# Substitutions in a minibinder for a 23S rRNA methyltransferase

The target is the 23S rRNA (pseudouridine1915-N3)-methyltransferase from Eubacteriales, and the starting design is a helical minibinder of 85 residues. All structures and binding effects here are computed rather than measured, so they may be mistaken.

Target sequence: MKYEIYIFEEVKTASFYKKAIAEYEKRLSRYCKIACRFVKKEREWEKLLAEAADAGNVCLVQPGPDSVTSESFSQTIGQWEMSGQGKKQFFIPAAHFAGMEGGSTPKYHKDDTDDIDDTEDSGDKDKTENTEILNLSDFTMNTAMTAMILYEQIYRGYRILNHHPYHK

Starting binder: HHEDDDDDEEDADDMIKKFLKALKKFEKPAKKGKEDPEEYEEQIRELRKAIRKILKIMDKGPPSDDQEERLIEVYLKVSIAIDEH

Predicted complex (target, then binder):
Amino acid sequence: MKYEIYIFEEVKTASFYKKAIAEYEKRLSRYCKIACRFVKKEREWEKLLAEAADAGNVCLVQPGPDSVTSESFSQTIGQWEMSGQGKKQFFIPAAHFAGMEGGSTPKYHKDDTDDIDDTEDSGDKDKTENTEILNLSDFTMNTAMTAMILYEQIYRGYRILNHHPYHK
Amino acid sequence: HHEDDDDDEEDADDMIKKFLKALKKFEKPAKKGKEDPEEYEEQIRELRKAIRKILKIMDKGPPSDDQEERLIEVYLKVSIAIDEH
């Protein structure tokens, strides 16, 4: 698996978060390829998200009522490994959008039509099928802390898989 | 003493100090928690509670960089020790 983590950076990320991320990257190198990118400009963020959605690899990281357990997330990682998908792209949006109803998923449903679409036909299942949502918490965190916890959960997921109860 | 609205900020500093003190207590039990599954689950719950309290403090105003760094350092040590042992 290859993981790309895009982190929206509204304020300068403290060095101790970057150090923690580096510790997990080092440990994860035996299991997967993983890297992150801090994105400061909203226009670049939207472009990166749109390209990843077209590729079908998007996982949106946001707060929500159904926080994953480490066990359930390890099963998800195992499914990604077996599916042959090969790549997952995580998007950690700005923290002030993460707890809002309208901020739960960016409106990314540009079909081939020019749609200034204020209609709430957002129940479109095709968008839901192309974008996975990952809840790491039921409360809002800054994007650097969210990124560190994402790295932790990926690492824990691989540790659980390598100690898998079915064969070990 | 006229303190109009300062009591909330003073309470936040006191809460941070109490949490840092509590986090130090978890460094040793986290190692023992790896040897005892019930203590391990208890350590994970207490660690998550500590993170939630840190986030509440950050909502009122950020803790000092030293306090936040200490909290993240302890969290990292505990999490790695659990996953590698």
């Amino acid at each position: 698996m290859k993981y790309e983590i895009y982190i929206f950076e509204e304020v300068k990320t403290a060095s101790f978060y970057k150090k923690a991320i580096a510790e997990y990257e080092k440990r994860l190198s035996r299991y997967c390829k993983i890297a992150c990118r801090f994105v400061k400009k909203e226009r670049e963020w939207e472009k990166l998200l749109a390209e990843a959605a077209d590729a079908g690899n998007v996982c949106l990281v946001q707060p929500g009522p159904d926080s994953v357990t480490s066990e359930s997330f390890s099963q998800t990682i195992g499914q990604w490994e077996m599916s042959g998908q090969g790549k997952k792209q995580f998007f950690i949006p700005a923290a002030h959008f993460a707890g809002m109803e309208g901020g739960s998923t960016p409106k990314y449903h540009k079909d081939d039509t020019d749609d200034i679409d204020d209609t709430e036909d957002s129940g479109d299942k095709d968008k839901t099928e192309n974008t996975e949502i990952l809840n790491l918490s039921d409360f809002t965190m800054n994007t650097a802390m969210t990124a560190m916890i994402l790295y932790e959960q990926i690492y824990r997921g691989y540790r659980i898989l390598n100690h898998h109860p079915y064969h070990k | 003493h006229h303190e109009d609205d300062d009591d909330d900020e003073e309470d936040a500093d006191d809460m941070i100090k109490k949490f840092l003190k509590a986090l130090k207590k978890f460094e040793k039990p986290a190692k023992k928690g790896k040897e005892d599954p019930e203590e391990y689950e208890e350590q994970i719950r207490e660690l998550r509670k500590a993170i939630r309290k840190i986030l509440k403090i950050m909502d009122k105003g950020p803790p000092s960089d030293d306090q936040e760094e200490r909290l993240i350092e302890v969290y990292l040590k505990v999490s790695i020790a659990i996953d590698e042992h």

The site is mostly helical. It combines hydrophobic target residues, including Phe16, Phe139, Met145 and Met148, with charged ones, including Arg27, Glu152, Arg156 and Arg159. The binder's third helix lies along it, from Glu68 to Glu84, while Leu55 and Met58 reach in from its second helix. Each mutant is built on, and compared with, the best design so far, called the incumbent.

## Y75F/D83S

With Y75F/D83S, computed binding goes up, and the mutant becomes the incumbent. Binder Phe75 loses the tyrosine's hydrogen bond to target Glu152 but still lies against it and Met148, and adds Ile149. Binder Ser83 gives up a salt bridge to target Arg156, keeping the Tyr155 contact and the backbone hydrogen bond to Arg159. Both lost bonds seem dispensable, though neither substitution can be credited alone.

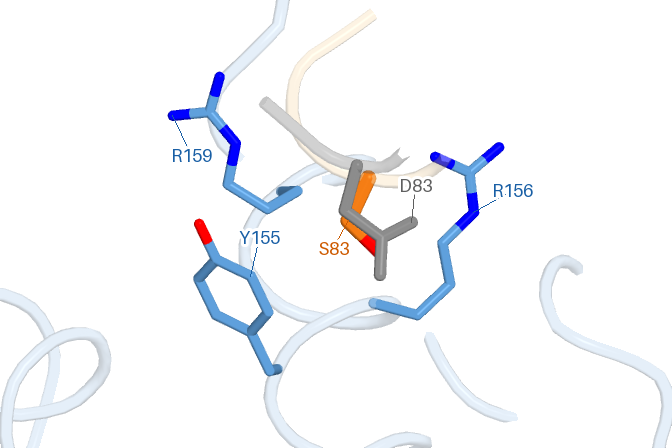
D83S beside target Tyr155, Arg156 and Arg159, with the old side chain gray, the new one orange and target residues blue. Throughout, dashed lines are the polar contacts of just the one model drawn; some don't hold up in repeat predictions, and the text doesn't count them.

## D59A/E84D

D59A/E84D raises computed binding, and both substitutions are kept. Binder Asp59 has no steady contact, whereas Ala59 rests on target Phe139, joined by binder Lys56 as the pose shifts. Binder Asp84 retains the salt bridge to target Arg27 and adds a hydrogen bond to Tyr155. Either the nonpolar contact or the shorter acid's fit could be responsible.

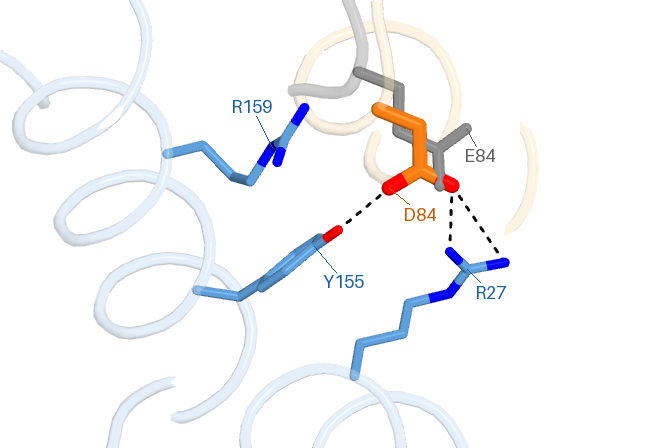
E84D with target Arg27, Tyr155 and Arg159.

## L55Y

Computed binding goes down with L55Y, so the incumbent stays. Binder Leu55 nestles against target Phe139, Met145 and Ile149, but tyrosine finds no steady partner, and binder Lys56 also leaves target Phe139. This hydrophobic patch probably cannot accommodate the larger, more polar ring.

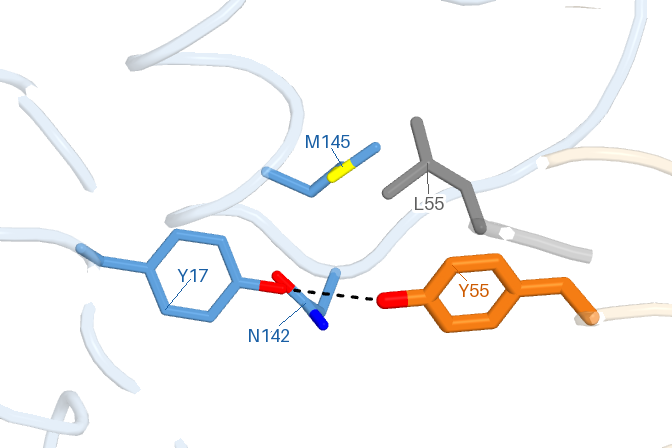
L55Y near target Tyr17, Asn142 and Met145, with the old binder laid onto the new pose.

## L76V

L76V sends computed binding up and is carried forward. Binder Val76 meets the same target residues as leucine, Ala20, Glu23 and Tyr24, while binder Ile80 gains contact with target Tyr24. A shorter side chain may let the helices settle together more closely.

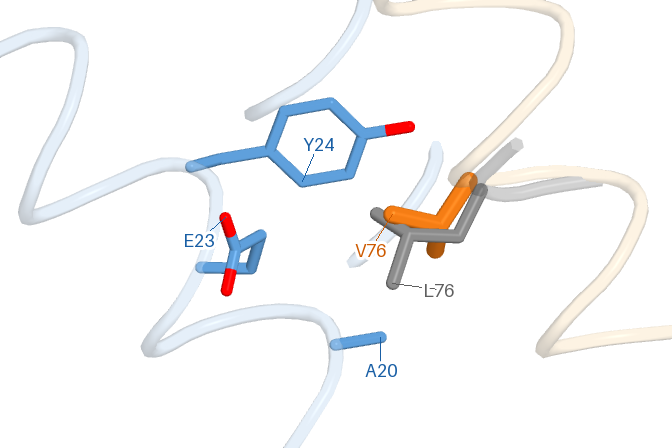
L76V facing target Ala20, Glu23 and Tyr24.

## R48E/S79N

For R48E/S79N, computed binding goes down, and the mutant is dropped. Binder Arg48 forms a salt bridge with target Glu71 but sits near the like-charged Arg156; glutamate pairs with Arg156 instead. At binder position 79, asparagine trades serine's hydrogen bond to target Tyr24 for one to Arg156. Engaging that arginine apparently does not repay the losses, although the two substitutions cannot be separated.

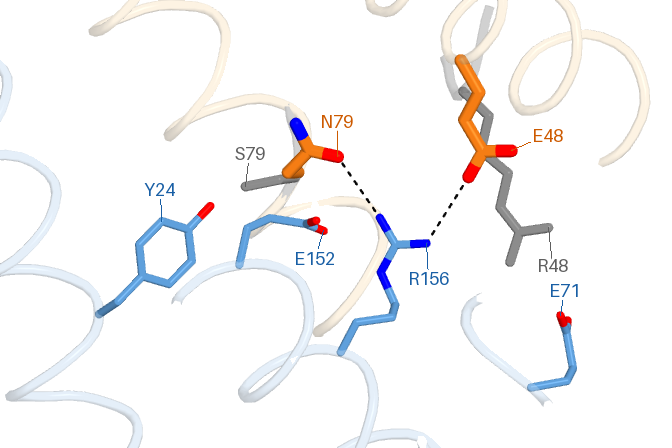
R48E/S79N among target Tyr24, Glu71, Glu152 and Arg156.

## I80F

I80F lowers computed binding and is not kept. Binder Phe80 retains isoleucine's contacts with target Glu23, Tyr24 and Arg27 and extends to Tyr155. Nearby, binder Ile82 gains target Arg156, while binder Val76 loses target Glu23. These mixed changes do not clearly explain the decline.

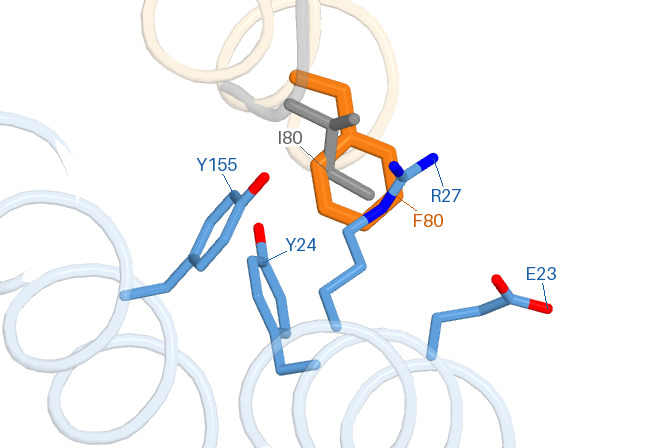
I80F against target Glu23, Tyr24, Arg27 and Tyr155.

## D84F

With D84F, computed binding goes down sharply, and the aspartate stays. Binder Asp84 holds target Arg27 by a salt bridge and Tyr155 by a hydrogen bond. The phenyl ring can make neither and leans on target Arg159 in a shifted pose, suggesting that the acid anchors this end of the helix.

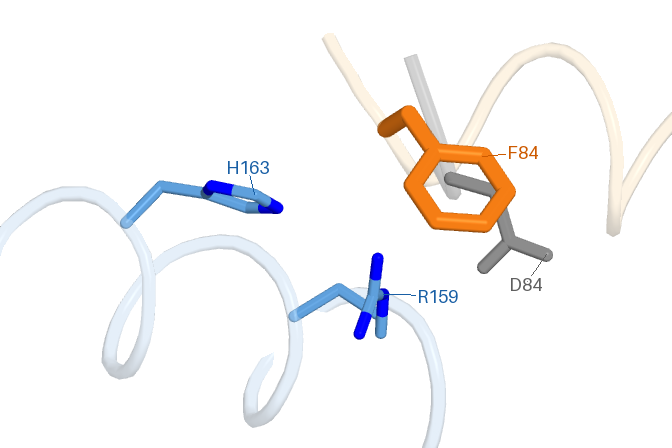
D84F near target Arg159 and His163, with the old binder superimposed on the new pose.

## D65H/E69L

D65H/E69L brings a large fall in computed binding and is discarded. Binder Asp65 only grazes target Phe16, and histidine makes no steady contact. Binder Leu69 touches target Phe16, as glutamate does, and adds Lys19, but the binder now adopts a different pose. Removing two acids may disturb how the helix docks; the local contacts alone do not explain so large a loss.

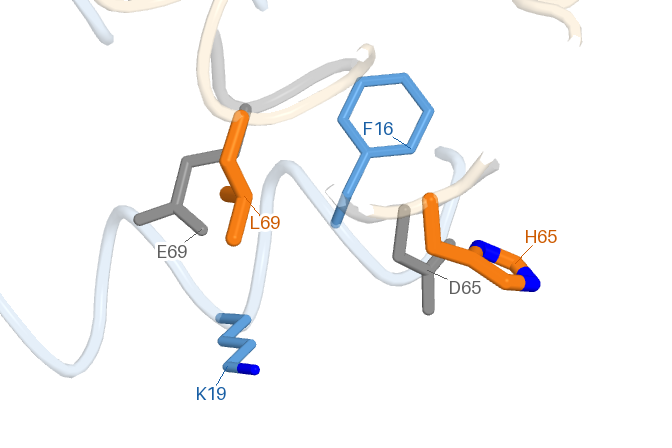
D65H/E69L by target Phe16 and Lys19, with the old binder overlaid on the new pose.

## I72V/S79R

Computed binding drops with I72V/S79R, leaving the incumbent in place. Binder Val72 meets target Phe16, Tyr17 and Met148, as isoleucine does, with less bulk. Binder Arg79 gains a salt bridge to target Glu152, but loses serine's hydrogen bond to Tyr24 and brings positive charge near Arg156. Binder Val76 also loses target Glu23. Looser packing, the missing bond or repulsion could each contribute.

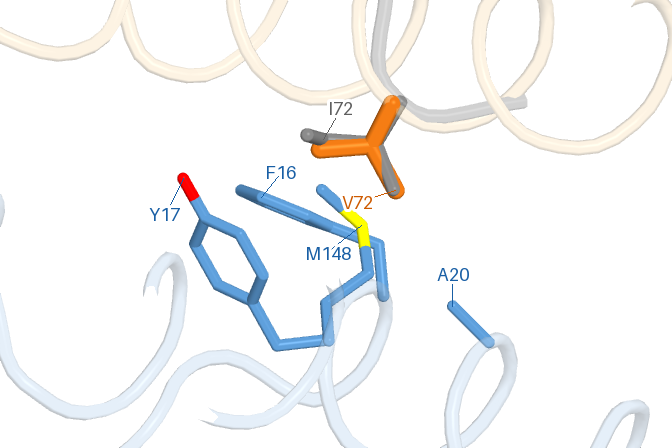
I72V with target Phe16, Tyr17, Ala20 and Met148.

## S83D/H85N

S83D/H85N takes computed binding down, and neither substitution is kept. Binder Asp83 restores the salt bridge to target Arg156 but, unlike serine, puts negative charge near Glu152. Binder Asn85 merely brushes the target, where histidine has no steady contact, and binder Val76 loses target Glu23 and Tyr24. Repulsion and lost packing may outweigh the bridge, consistent with the earlier gain from Y75F/D83S.

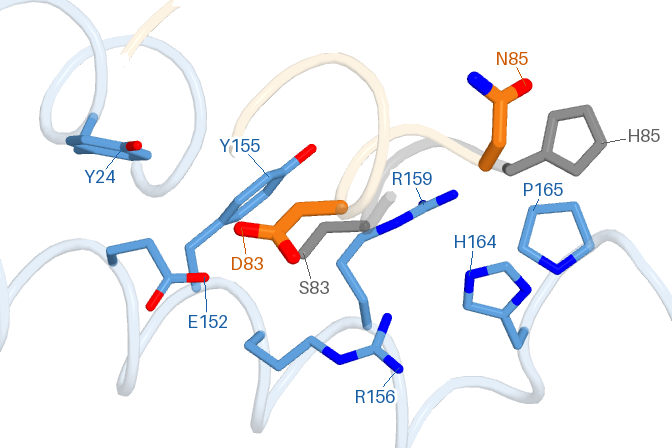
S83D/H85N with target residues including Glu152, Tyr155, Arg156, Arg159 and Pro165.

## L55Q/S83P

Under L55Q/S83P, computed binding goes down, so the incumbent holds. Binder Gln55 leaves leucine's target partners Met145 and Ile149, lying against Phe139 and Met141. Binder Pro83 loses serine's Tyr155 contact and backbone hydrogen bond to Arg159 on the target. The pose shifts, and binder Asp84 releases target Arg27 and Tyr155. Proline may distort the helix end, and glutamine may suit the hydrophobic patch poorly.

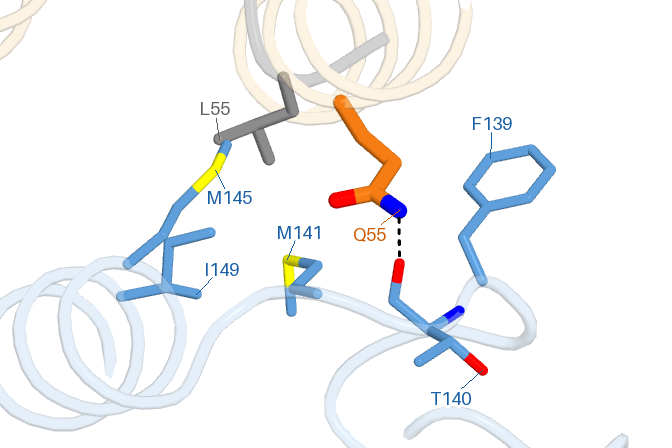
L55Q beside target Phe139, Thr140, Met141, Met145 and Ile149.

## D65E/E68Q

Computed binding goes up with D65E/E68Q, making this mutant the incumbent. Binder Glu65, like aspartate, only skims target Phe16. Binder Gln68 stays on that ring but loses glutamate's contact and hydrogen bond with target Tyr17, while binder Met58 newly reaches target Phe16. Better packing around the ring is a possible reason, with neither substitution tested alone.

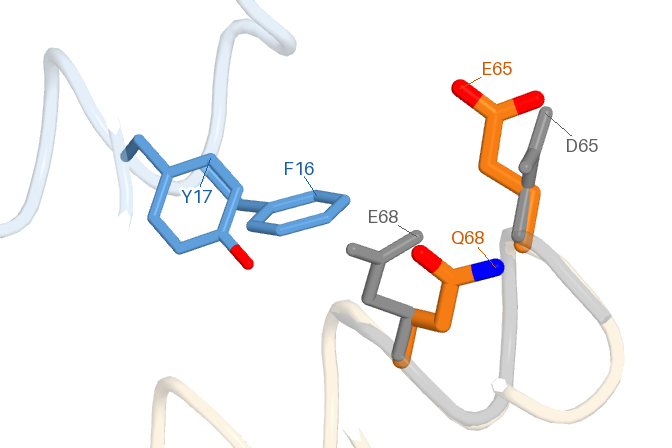
D65E/E68Q next to target Phe16 and Tyr17.

## I80F on the D65E/E68Q background

On this incumbent, I80F leaves computed binding about level, and isoleucine is retained. Binder Phe80 again adds target Tyr155 to Glu23, Tyr24 and Arg27, and binder Asp84 now also rests against target Tyr155. The ring's cost seems to depend on context, but its wider reach brings no predicted benefit in either background.

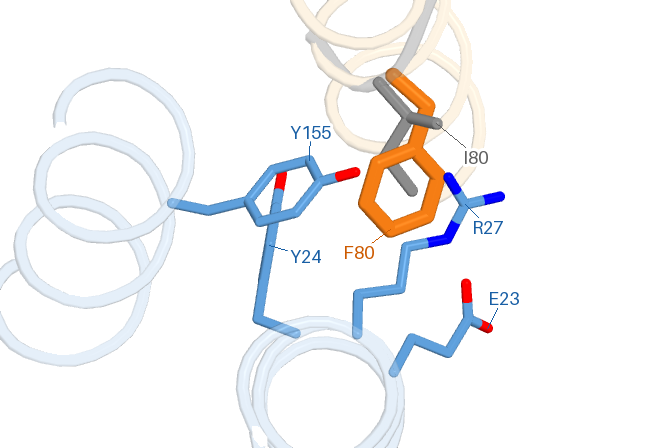
I80F amid target Glu23, Tyr24, Arg27 and Tyr155.

## E35P/R48E

E35P/R48E drives computed binding far down and is dropped. In the incumbent, binder Glu35 lies in a loop without steady target contact, and binder Arg48 pairs with target Glu71. The mutant cannot be placed reliably on the target, so its contacts are unknown. Both mutants carrying R48E fare worse, which casts suspicion on it, but proline could also disrupt the loop.

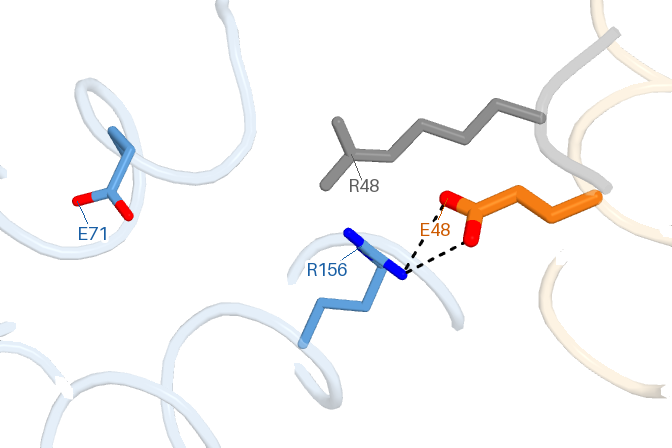
R48E with target Glu71 and Arg156.

## I72V/I80F

With I72V/I80F, computed binding goes down steeply, and the incumbent stands. Binder Val72 keeps target Phe16, Tyr17 and Met148, and binder Phe80 again adds target Tyr155. Despite some gains elsewhere, binder Met58 loses target Phe16, and binder Asp84 loses a salt bridge to target Arg159. Since I80F alone is about neutral here, I72V is implicated, at least in this combination; valine probably underfills the hydrophobic space.

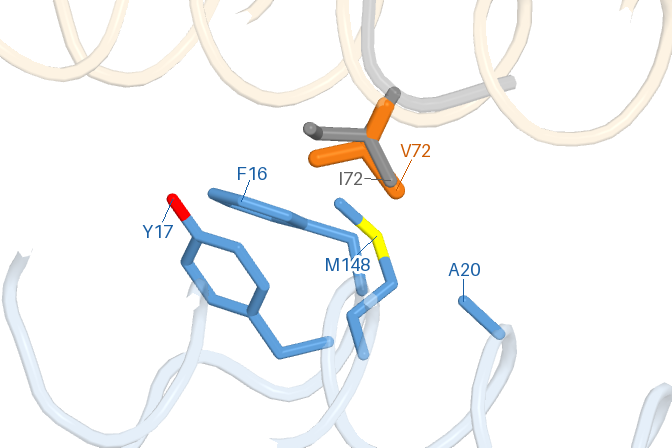
I72V facing target Phe16, Tyr17, Ala20 and Met148.

## What the target wants from a binder

The best design carries D59A/D65E/E68Q/Y75F/L76V/D83S/E84D. Its computed binding is far above that of the start, and its interface is confidently predicted.

Final binder: HHEDDDDDEEDADDMIKKFLKALKKFEKPAKKGKEDPEEYEEQIRELRKAIRKILKIMAKGPPSEDQQERLIEVFVKVSIAISDH

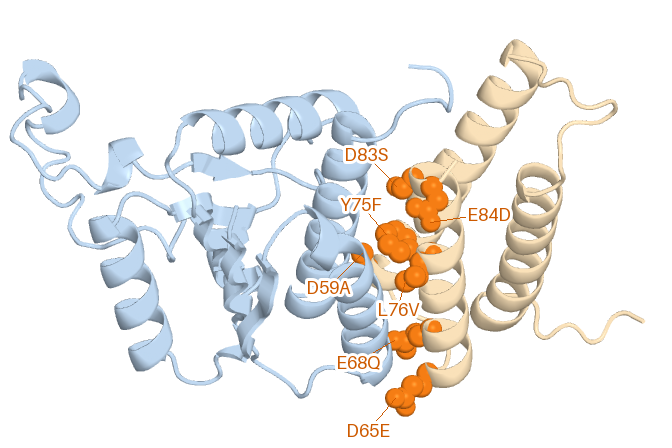
The whole final complex, with the target pale blue, the binder pale orange and side chains that differ from the start as orange spheres.

The predictions favor hydrophobic side chains of well-matched size along the binder's third helix: isoleucine at 72 against target Phe16, Tyr17 and Met148, compact valine at 76 opposite target Ala20, and isoleucine at 80. On the second helix, they favor leucine at 55 for target Phe139, Met145 and Ile149. The clearest polar preference is an acid at binder position 84, where aspartate engages target Arg27, Tyr155 and Arg159.

With support only from paired substitutions, they also favor binder Arg48, Ala59, Gln68 and Phe75, acids at 65 and 69, and small, neutral serines at 79 and 83, near the opposite charges of target Glu152 and Arg156.

They argue against aromatic rings at binder positions 55 and 84 and against shrinking residue 72, and, less firmly, against an acid at 48 or proline at 83. Extra bulk at 80 brings no predicted gain, nor does any mutant that adds a salt bridge to target Glu152 or Arg156.